# Substitutions in an antibody Fv against a KTSC domain-containing protein

A tyrosine sits in a loop between helices of the target, a KTSC domain-containing protein from Methanomicrobiales. It offers a binder both a ring to pack against and a backbone for hydrogen bonding.

Target: MNMVWDRHVSNGIRELGYDVETHTLAVVFPGKKTVLHAPVPYELYASLFHSYNPERVYRETIKDKIPVVTAR

Starting Fv: VH: EVQLVQSGAEVKKPGSSVKVSCKASGGTFRNYAISWVRQAPGQGLEWMGAIDNKNGKTNYAQKFQGRVTITADESTSTAYMELSSLRSEDTAVYYCARGLGPLSPPDYWGQGTLVTVSS VL: NFMLTQPHSVSESPGKTVTISCTRSSGLIAFYFVQWYQQRPGSAPTTVIYENDERFSGVPDRFSGSIDSSSNSASLTISGLKTEDEADYYCQSVDYSKKIKIFGGGTKLTVL

Backbone model:
């Protein structure tokens, strides 16, 4: 798993990671909980990254819509 | 209070260059990106490019690649757009706009700078 | 590059509702954000809607944005039209791979 990490914390998300080969998104919340989702299109990860409210975008477009996966 | 104040109108000859400034006040300049958008008389908005003030990296629309240079000076909280090899079709109002990053939605706009290119 | 297509003009009476469309030519609109800007004659654009459906500070709640994946389009809806709503309206979206922003051609709203 080759994640590219961004630690620019914004509104309820501490870190984002994305693996371009597996289309896997990692979301790290305050309190160090990490959730993995796949398949997440790069463009949707990019929208999340560039948002003024990443937690809202996660809830509306990813959470409960793109399967949670386990790290390998 | 966030404000973007641009330099005054300019009249230029074909083949010359123009450099428009955009001074930001309110907020921390380094935390934002500055985009540049132009509008020819009677026409729509055209995105030119942006600079990320955090790291100095620029992105330009293909149409302007090689002619446009966007810079920023944190000490004066001012971004600049320089357009070279001017033609009459470059006559436009040039706007700056601020956002969290170069591809983020803008929150505030400058007042615009009219650049007239005439022979 | 992708294109955003808007109608050239729309008109409607005061108190009525108007919808301005914005269709994306390539890439699924649901994976990108659409912004909407208002521009009065002689003035700078101002942001009305960002991130598809979020109103910018001070924008009345009679302005709303939406997207429709089946038609690959965004819409700006203005209810309770007022004469001060007469302006040009632009949609805008992005291509993250190419790191560019693209505007639609603009729509002139006339309030009769």
């Amino acid at each position: 798993m080759n994640m590219v990490w961004d630690r620019h914390v914004s509104n309820g998300i501490r870190e984002l990671g994305y693996d371009v080969e597996t289309h896997t998104l990692a979301v790290v919340f305050p309190g160090k909980k990490t959730v993995l989702h796949a398949p997440v299109p790069y463009e949707l990860y990019a929208s999340l990254f560039h948002s003024y409210n990443p937690e809202r975008v996660y809830r509306e477009t990813i959470k409960d819509k793109i399967p949670v996966v386990t790290a390998r | 209070e966030v404000q973007l104040v641009q330099s005054g109108a300019e009249v230029k000859k074909p083949g010359s260059s123009v450099k428009v400034s955009c001074k930001a006040s309110g907020g921390t300049f380094r935390n934002y990106a500055i985009s540049w958008v132009r509008q020819a008389p009677g026409q729509g908005l055209e995105w030119m490019g942006a600079i990320d003030n955090k790291n100095g990296k620029t992105n330009y629309a293909q149409k302007f690649q090689g002619r446009v240079t966007i810079t920023a000076d944190e000490s004066t909280s001012t971004a600049y757009m320089e357009l070279s090899s001017l033609r009459s079709e470059d006559t436009a109002v040039y706007y700056c706009a601020r956002g969290l990053g170069p591809l983020s939605p803008p929150d505030y706009w400058g007042q615009g700078t009219l650049v007239t290119v005439s022979s | 590059n992708f294109m955003l297509t808007q109608p050239h003009s729309v008109s409607e009476s005061p108190g009525k509702t108007v919808t301005i469309s914005c269709t994306r030519s390539s890439g699924l609109i649901a994976f990108y954000f659409v912004q909407w800007y208002q521009q009065r004659p002689g003035s700078a654009p101002t942001t009305v809607i960002y991130e598809n459906d979020e109103r910018f500070s001070g924008v009345p709640d009679r302005f709303s944005g939406s997207i429709d994946s089946s038609s690959n389009s965004a819409s700006l809806t203005i209810s309770g039209l007022k004469t001060e709503d007469e302006a040009d309206y632009y949609c805008q979206s992005v291509d993250y791979s190419k790191k560019i922003k693209i505007f639609g051609g603009g729509t002139k709203l006339t309030v009769l």

Structures and binding changes alike come from computational prediction, not from laboratory measurement. Binder residues are labeled heavy or light and numbered sequentially along each chain. The parent is the best design so far.

Initially, CDR-H3 meets that tyrosine, target Tyr52, and nearby His50. The light chain spans the target from Pro41 to Val57.

## Heavy p.Leu100Gly

Heavy Leu100 in CDR-H3 rests against target Tyr52 and hydrogen-bonds to it through the backbone. The predicted annotation for p.Leu100Gly is affinity-neutral, and the parent stays. Glycine loses the packing but keeps the bond, suggesting that the leucine side chain adds little.

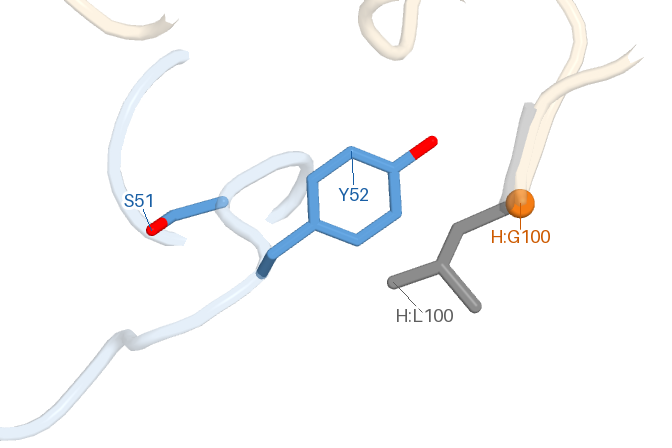
Heavy p.Leu100Gly beside target Ser51 and Tyr52, with the old residue gray, the new orange and the target blue. In every panel, a dashed line is a polar contact in that particular model; the text follows the consensus of the predictions, so the two can differ.

## Heavy p.Leu103Phe

Heavy Leu103 in CDR-H3 leans on target His50. What is modeled here is p.Leu103Phe, and it appears to impair binding, so leucine stays. Phenylalanine makes no lasting target contact, perhaps because its rigid ring fits poorly where leucine sits.

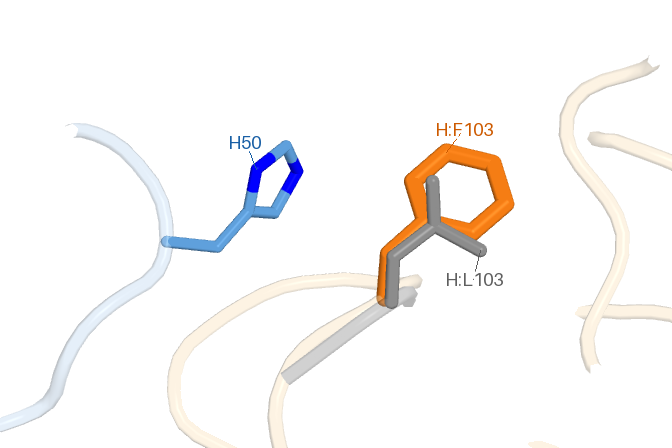
Heavy p.Leu103Phe beside target His50.

## Heavy p.Leu100Phe / light p.Phe33Tyr / light p.Glu54Asp

Heavy Leu100 contacts target Tyr52, light Phe33 in CDR-L1 covers target Ser47, Ser51 and Val57, and light Glu54 in CDR-L2 forms a salt bridge with target Arg56. What these substitutions produce is far weaker predicted binding, and none is kept. The mutant cannot be placed reliably, so contacts cannot explain the loss.

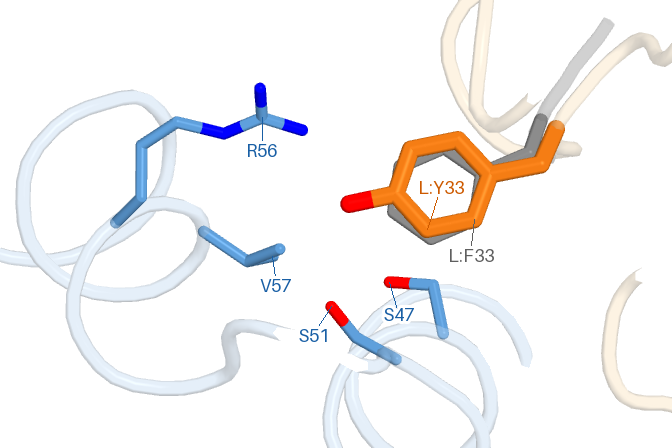
Light p.Phe33Tyr among target Ser47, Ser51, Arg56 and Val57.

## Light p.Tyr50Phe

Light Tyr50, a framework residue, lies against target Tyr52. The p.Tyr50Phe mutant is classified by prediction as affinity-neutral and is not retained. Phenylalanine preserves the packing, so the hydroxyl seems dispensable.

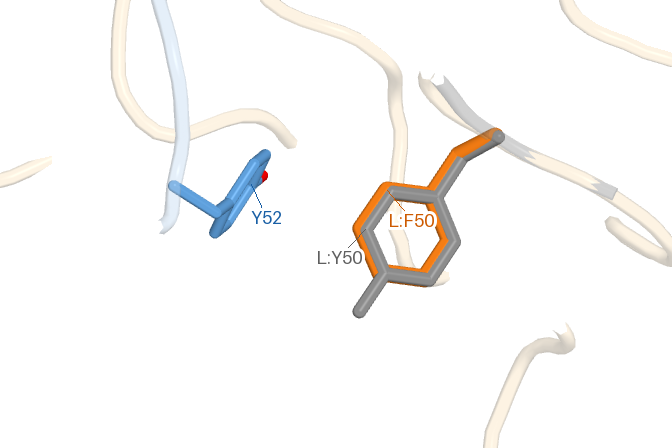
Light p.Tyr50Phe beside target Tyr52.

## Heavy p.Leu100Asp / heavy p.Pro105Ala / light p.Tyr32Asp

Heavy Leu100 and Pro105 in CDR-H3 hold target Tyr52 by packing and backbone hydrogen bonds, while light Tyr32 in CDR-L1 touches target Glu43. Following these substitutions, the target is expected to be bound worse than by the parent, which stays. No dependable arrangement emerges. Repulsion between light Asp32 and target Glu43 is plausible, as is lost packing at target Tyr52, but neither is isolated.

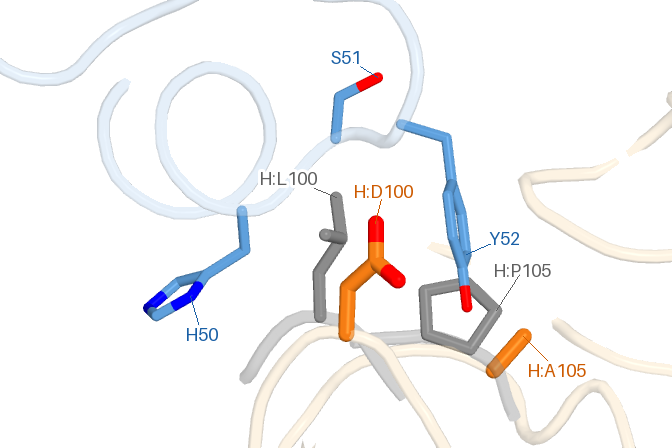
Heavy p.Leu100Asp / heavy p.Pro105Ala near target His50, Ser51 and Tyr52.

## Light p.Phe31Val

Light Phe31 in CDR-L1 covers target Pro41 and Glu43, and its backbone hydrogen-bonds to target Ser47. The predicted annotation for p.Phe31Val is affinity-neutral, so phenylalanine stays. Valine touches only target Glu43. Light Glu51 also loses its salt bridge to target Arg56, and light Tyr96 its hydrogen bond to target Ser47. The contacts do not explain why these losses are tolerated.

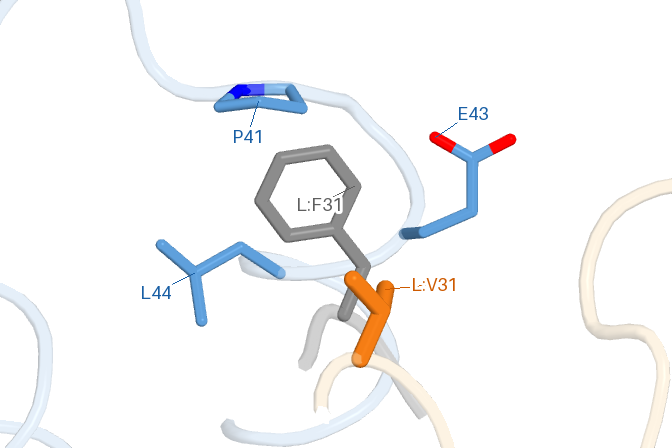
Light p.Phe31Val near target Pro41, Glu43 and Leu44.

## Light p.Asp53Lys

Light Asp53 in CDR-L2 only grazes target Arg56. What p.Asp53Lys produces is tighter predicted binding, and this mutant becomes the parent. The long, positive lysine forms a salt bridge with target Glu60. This apparently outweighs both its proximity to the positive target Arg56 and the loss of packing between light Tyr50 and target Tyr52.

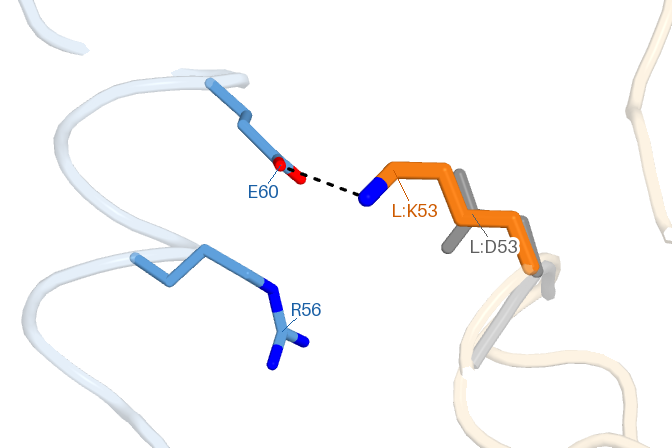
Light p.Asp53Lys with target Arg56 and Glu60.

## Light p.Leu28Ser

Light Leu28 in CDR-L1 has no persistent contact with the target. For the p.Leu28Ser mutant, the computed classification is affinity-neutral, and the parent stays. Serine makes no lasting contact either, which probably explains the indifference.

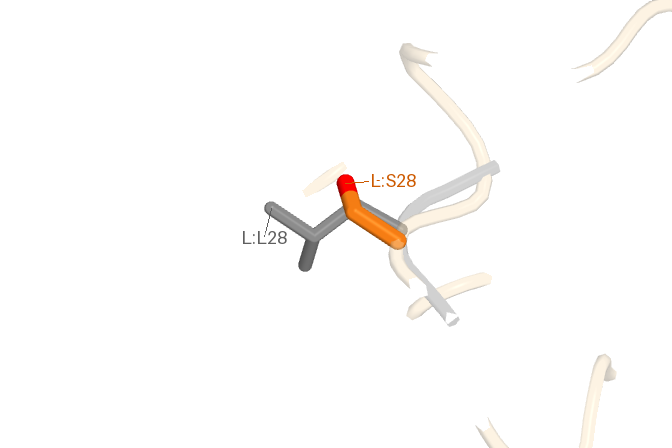
Light p.Leu28Ser, with no target residue near enough to draw.

## Heavy p.Pro105Trp / light p.Phe31Asn / light p.Lys53Ser

Heavy Pro105 engages target Tyr52, light Phe31 meets target Pro41, Glu43 and Ser47, and light Lys53 pairs with target Glu60. Following these substitutions, the target is predicted to be bound far worse than by the parent, and all are discarded. The binding geometry is uncertain. Serine cannot keep the salt bridge, and tryptophan may crowd CDR-H3, but the blame cannot be apportioned.

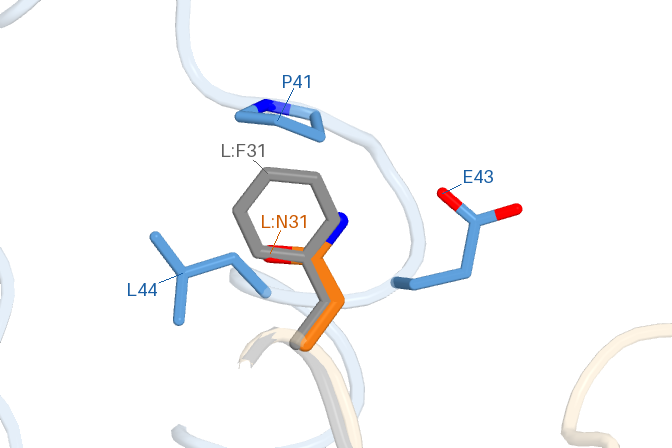
Light p.Phe31Asn near target Pro41, Glu43 and Leu44.

## Heavy p.Leu103Tyr / heavy p.Pro105Thr / light p.Phe31Ile

Heavy Leu103 packs against target His50, heavy Pro105 against target Tyr52, and light Phe31 against target Pro41 and Glu43. The predicted annotation for this combination is affinity-reducing, and the parent stays.

Heavy Tyr103 scarcely reaches target His50, heavy Thr105 keeps only the backbone bond to target Tyr52, and light Ile31 loses target Pro41. Elsewhere, light Tyr50 regains its packing and the light Tyr96 backbone bonds to target Glu43, but light Asp95 brings a like charge near that glutamate. Thinner packing at the substituted positions may account for the decline.

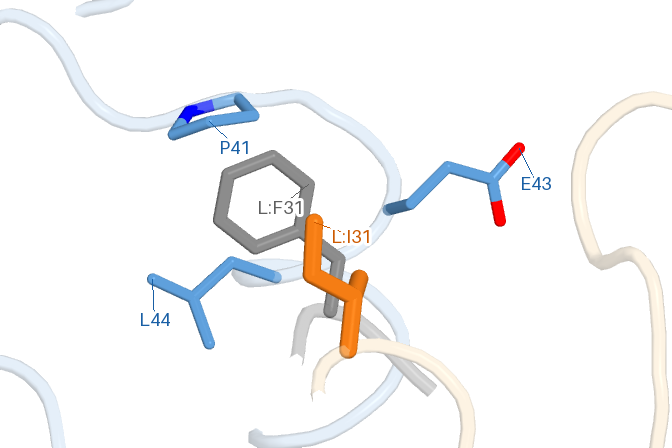
Light p.Phe31Ile near target Pro41, Glu43 and Leu44.

## Light p.Phe33Tyr / light p.Tyr50Phe / light p.Lys53Asp

Light Phe33 covers target Ser47, Ser51 and Val57, light Tyr50 brushes target Tyr52, and light Lys53 pairs with target Glu60. When modeled, these substitutions appear to impair binding severely, and none is kept. No trustworthy placement is found. Restoring aspartate presumably forfeits the salt bridge. Light p.Phe33Tyr also features in an earlier large loss, so its hydroxyl may fit poorly, although neither mutant isolates it.

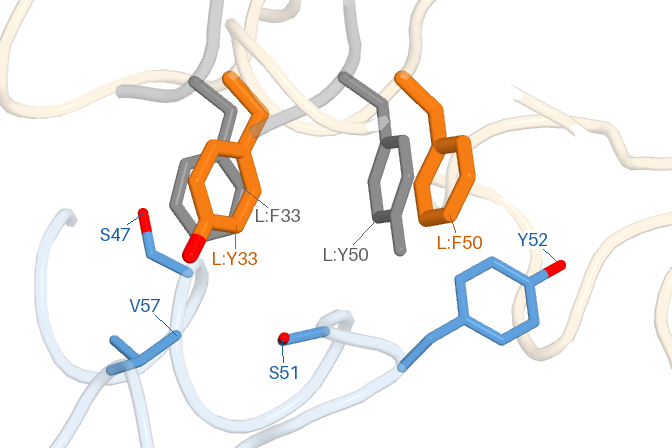
Light p.Phe33Tyr / light p.Tyr50Phe with target Ser47, Ser51, Tyr52 and Val57.

## Light p.Tyr96His

Light Tyr96 in CDR-L3 lies along target Glu43, Ala46, Ser47 and His50, hydrogen-bonding to the serine. What p.Tyr96His produces is essentially unaltered predicted binding, so the parent stays. Histidine packs only against target Ala46 and Ser47, suggesting that a smaller ring suffices on this helix.

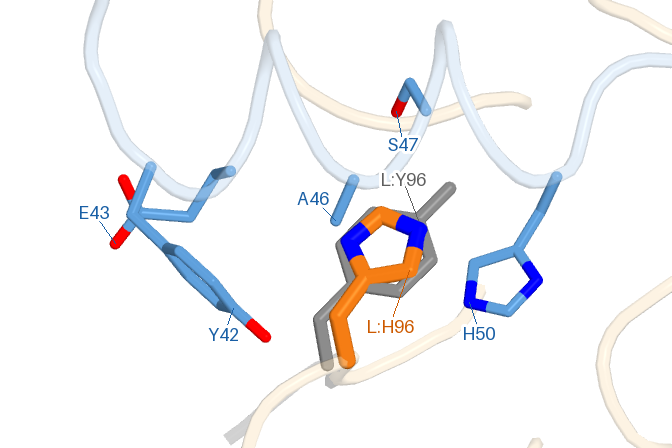
Light p.Tyr96His with target Tyr42, Glu43, Ala46, Ser47 and His50.

## Heavy p.Gly101Lys

Heavy Gly101 in CDR-H3 makes no sustained target contact. The p.Gly101Lys mutant is classified by prediction as affinity-enhancing and becomes the parent, retaining light Lys53. The new lysine forms a salt bridge with Asp6 on a target strand, hydrogen-bonds to the target Phe49 backbone, and packs against target Phe49 and His50. Its charged tip and hydrocarbon stem probably both contribute, outweighing the hydrogen bonds to target Ser47 lost by light Phe31 and Tyr96.

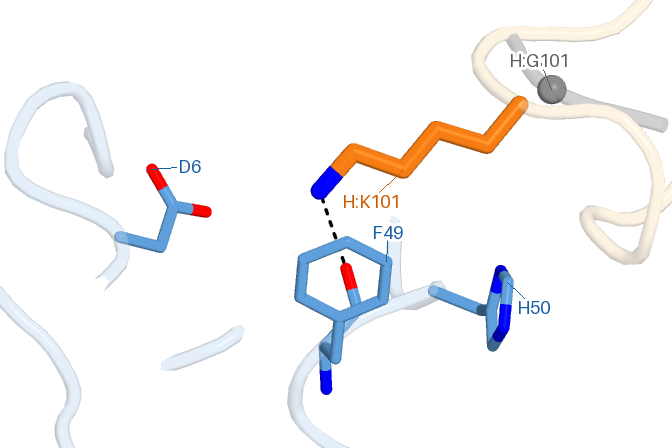
Heavy p.Gly101Lys with target Asp6, Phe49 and His50.

## Light p.Lys101Ala

Light Lys101 in CDR-L3 does not consistently touch the target. Following p.Lys101Ala, the target is expected to be bound about as well as by the parent, which stays. Alanine is equally disengaged, so this position seems to lie outside the interface.

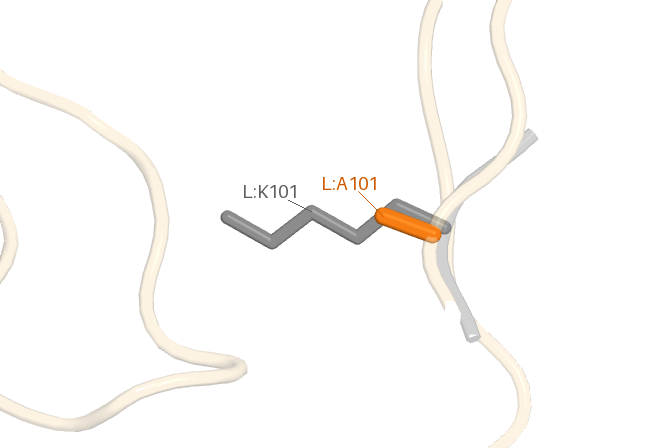
Light p.Lys101Ala, with no target residue near enough to draw.

## Light p.Tyr32Asn / light p.Tyr96His / light p.Ser97Tyr

Light Tyr32 rests on target Glu43, light Tyr96 now contacts target Ala46, Ser47 and His50, and light Ser97 in CDR-L3 skims target Tyr42 and Glu43. The predicted annotation for this combination is affinity-enhancing, and it is carried forward.

Light Asn32 adds a hydrogen bond to target Glu43, while light Tyr97 packs against target Tyr42 and Glu43. Light His96 touches target Glu43, Ala46 and His50 and hydrogen-bonds to target Ser47. Light Phe31 recovers its backbone bond, although light Phe33 loses target Ser51. The gain plausibly reflects a closer fit along this helix, but no single substitution can take the credit.

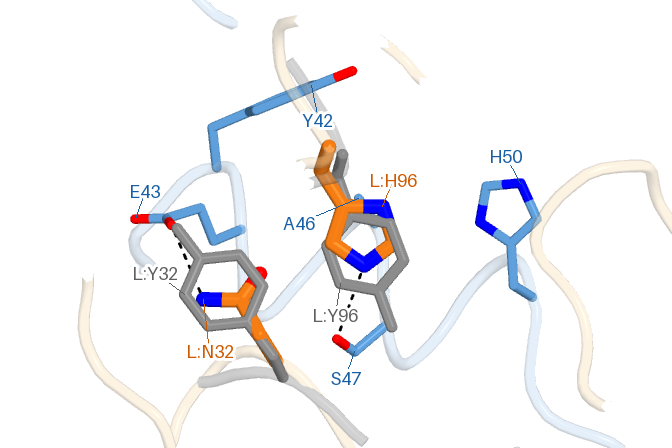
Light p.Tyr96His / light p.Tyr32Asn with target Tyr42, Glu43, Ala46, Ser47 and His50.

## The resulting design

The best design carries heavy p.Gly101Lys / light p.Tyr32Asn / light p.Asp53Lys / light p.Tyr96His / light p.Ser97Tyr. It is predicted to bind far better than the starting Fv, with a confidently modeled interface.

Final Fv: VH: EVQLVQSGAEVKKPGSSVKVSCKASGGTFRNYAISWVRQAPGQGLEWMGAIDNKNGKTNYAQKFQGRVTITADESTSTAYMELSSLRSEDTAVYYCARGLKPLSPPDYWGQGTLVTVSS VL: NFMLTQPHSVSESPGKTVTISCTRSSGLIAFNFVQWYQQRPGSAPTTVIYENKERFSGVPDRFSGSIDSSSNSASLTISGLKTEDEADYYCQSVDHYKKIKIFGGGTKLTVL

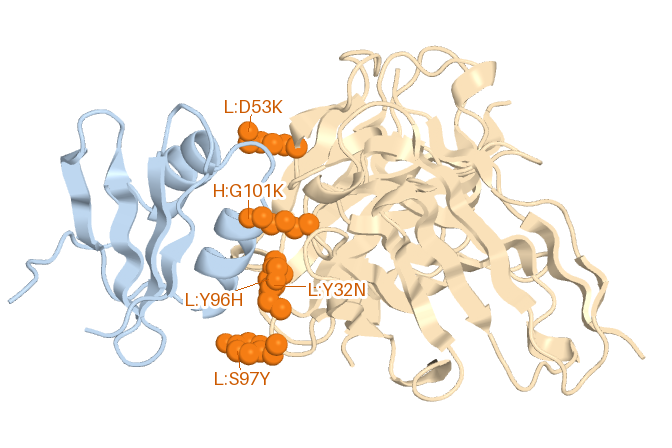
The final complex, with the target pale blue, the binder pale orange and side chains that differ from the start as orange spheres.

## What the target wants from a binder

The predictions favor a CDR-H3 that holds target Tyr52 through the backbones of heavy residues 100 and 105, while heavy Leu103 and Ser104 engage target His50. Alongside, light Phe33 covers target Ser47 and Val57, and light Glu51 and Glu54 pair with target Arg56.

Around this core, they favor long, positive side chains that reach acidic residues: heavy Lys101 for target Asp6 and light Lys53 for target Glu60. Along the helix bearing target Glu43, they favor a neutral hydrogen-bonding side chain at light 32 together with rings at light 96 and 97. Glycine at heavy 100, valine at light 31 and phenylalanine at light 50 are each tolerated without predicted gain.

The predictions argue against an aromatic ring at heavy 103. They also counsel caution over replacing heavy Pro105, adding a hydroxyl to light Phe33 or placing an acid at light 32, although these warnings rest only on combined substitutions.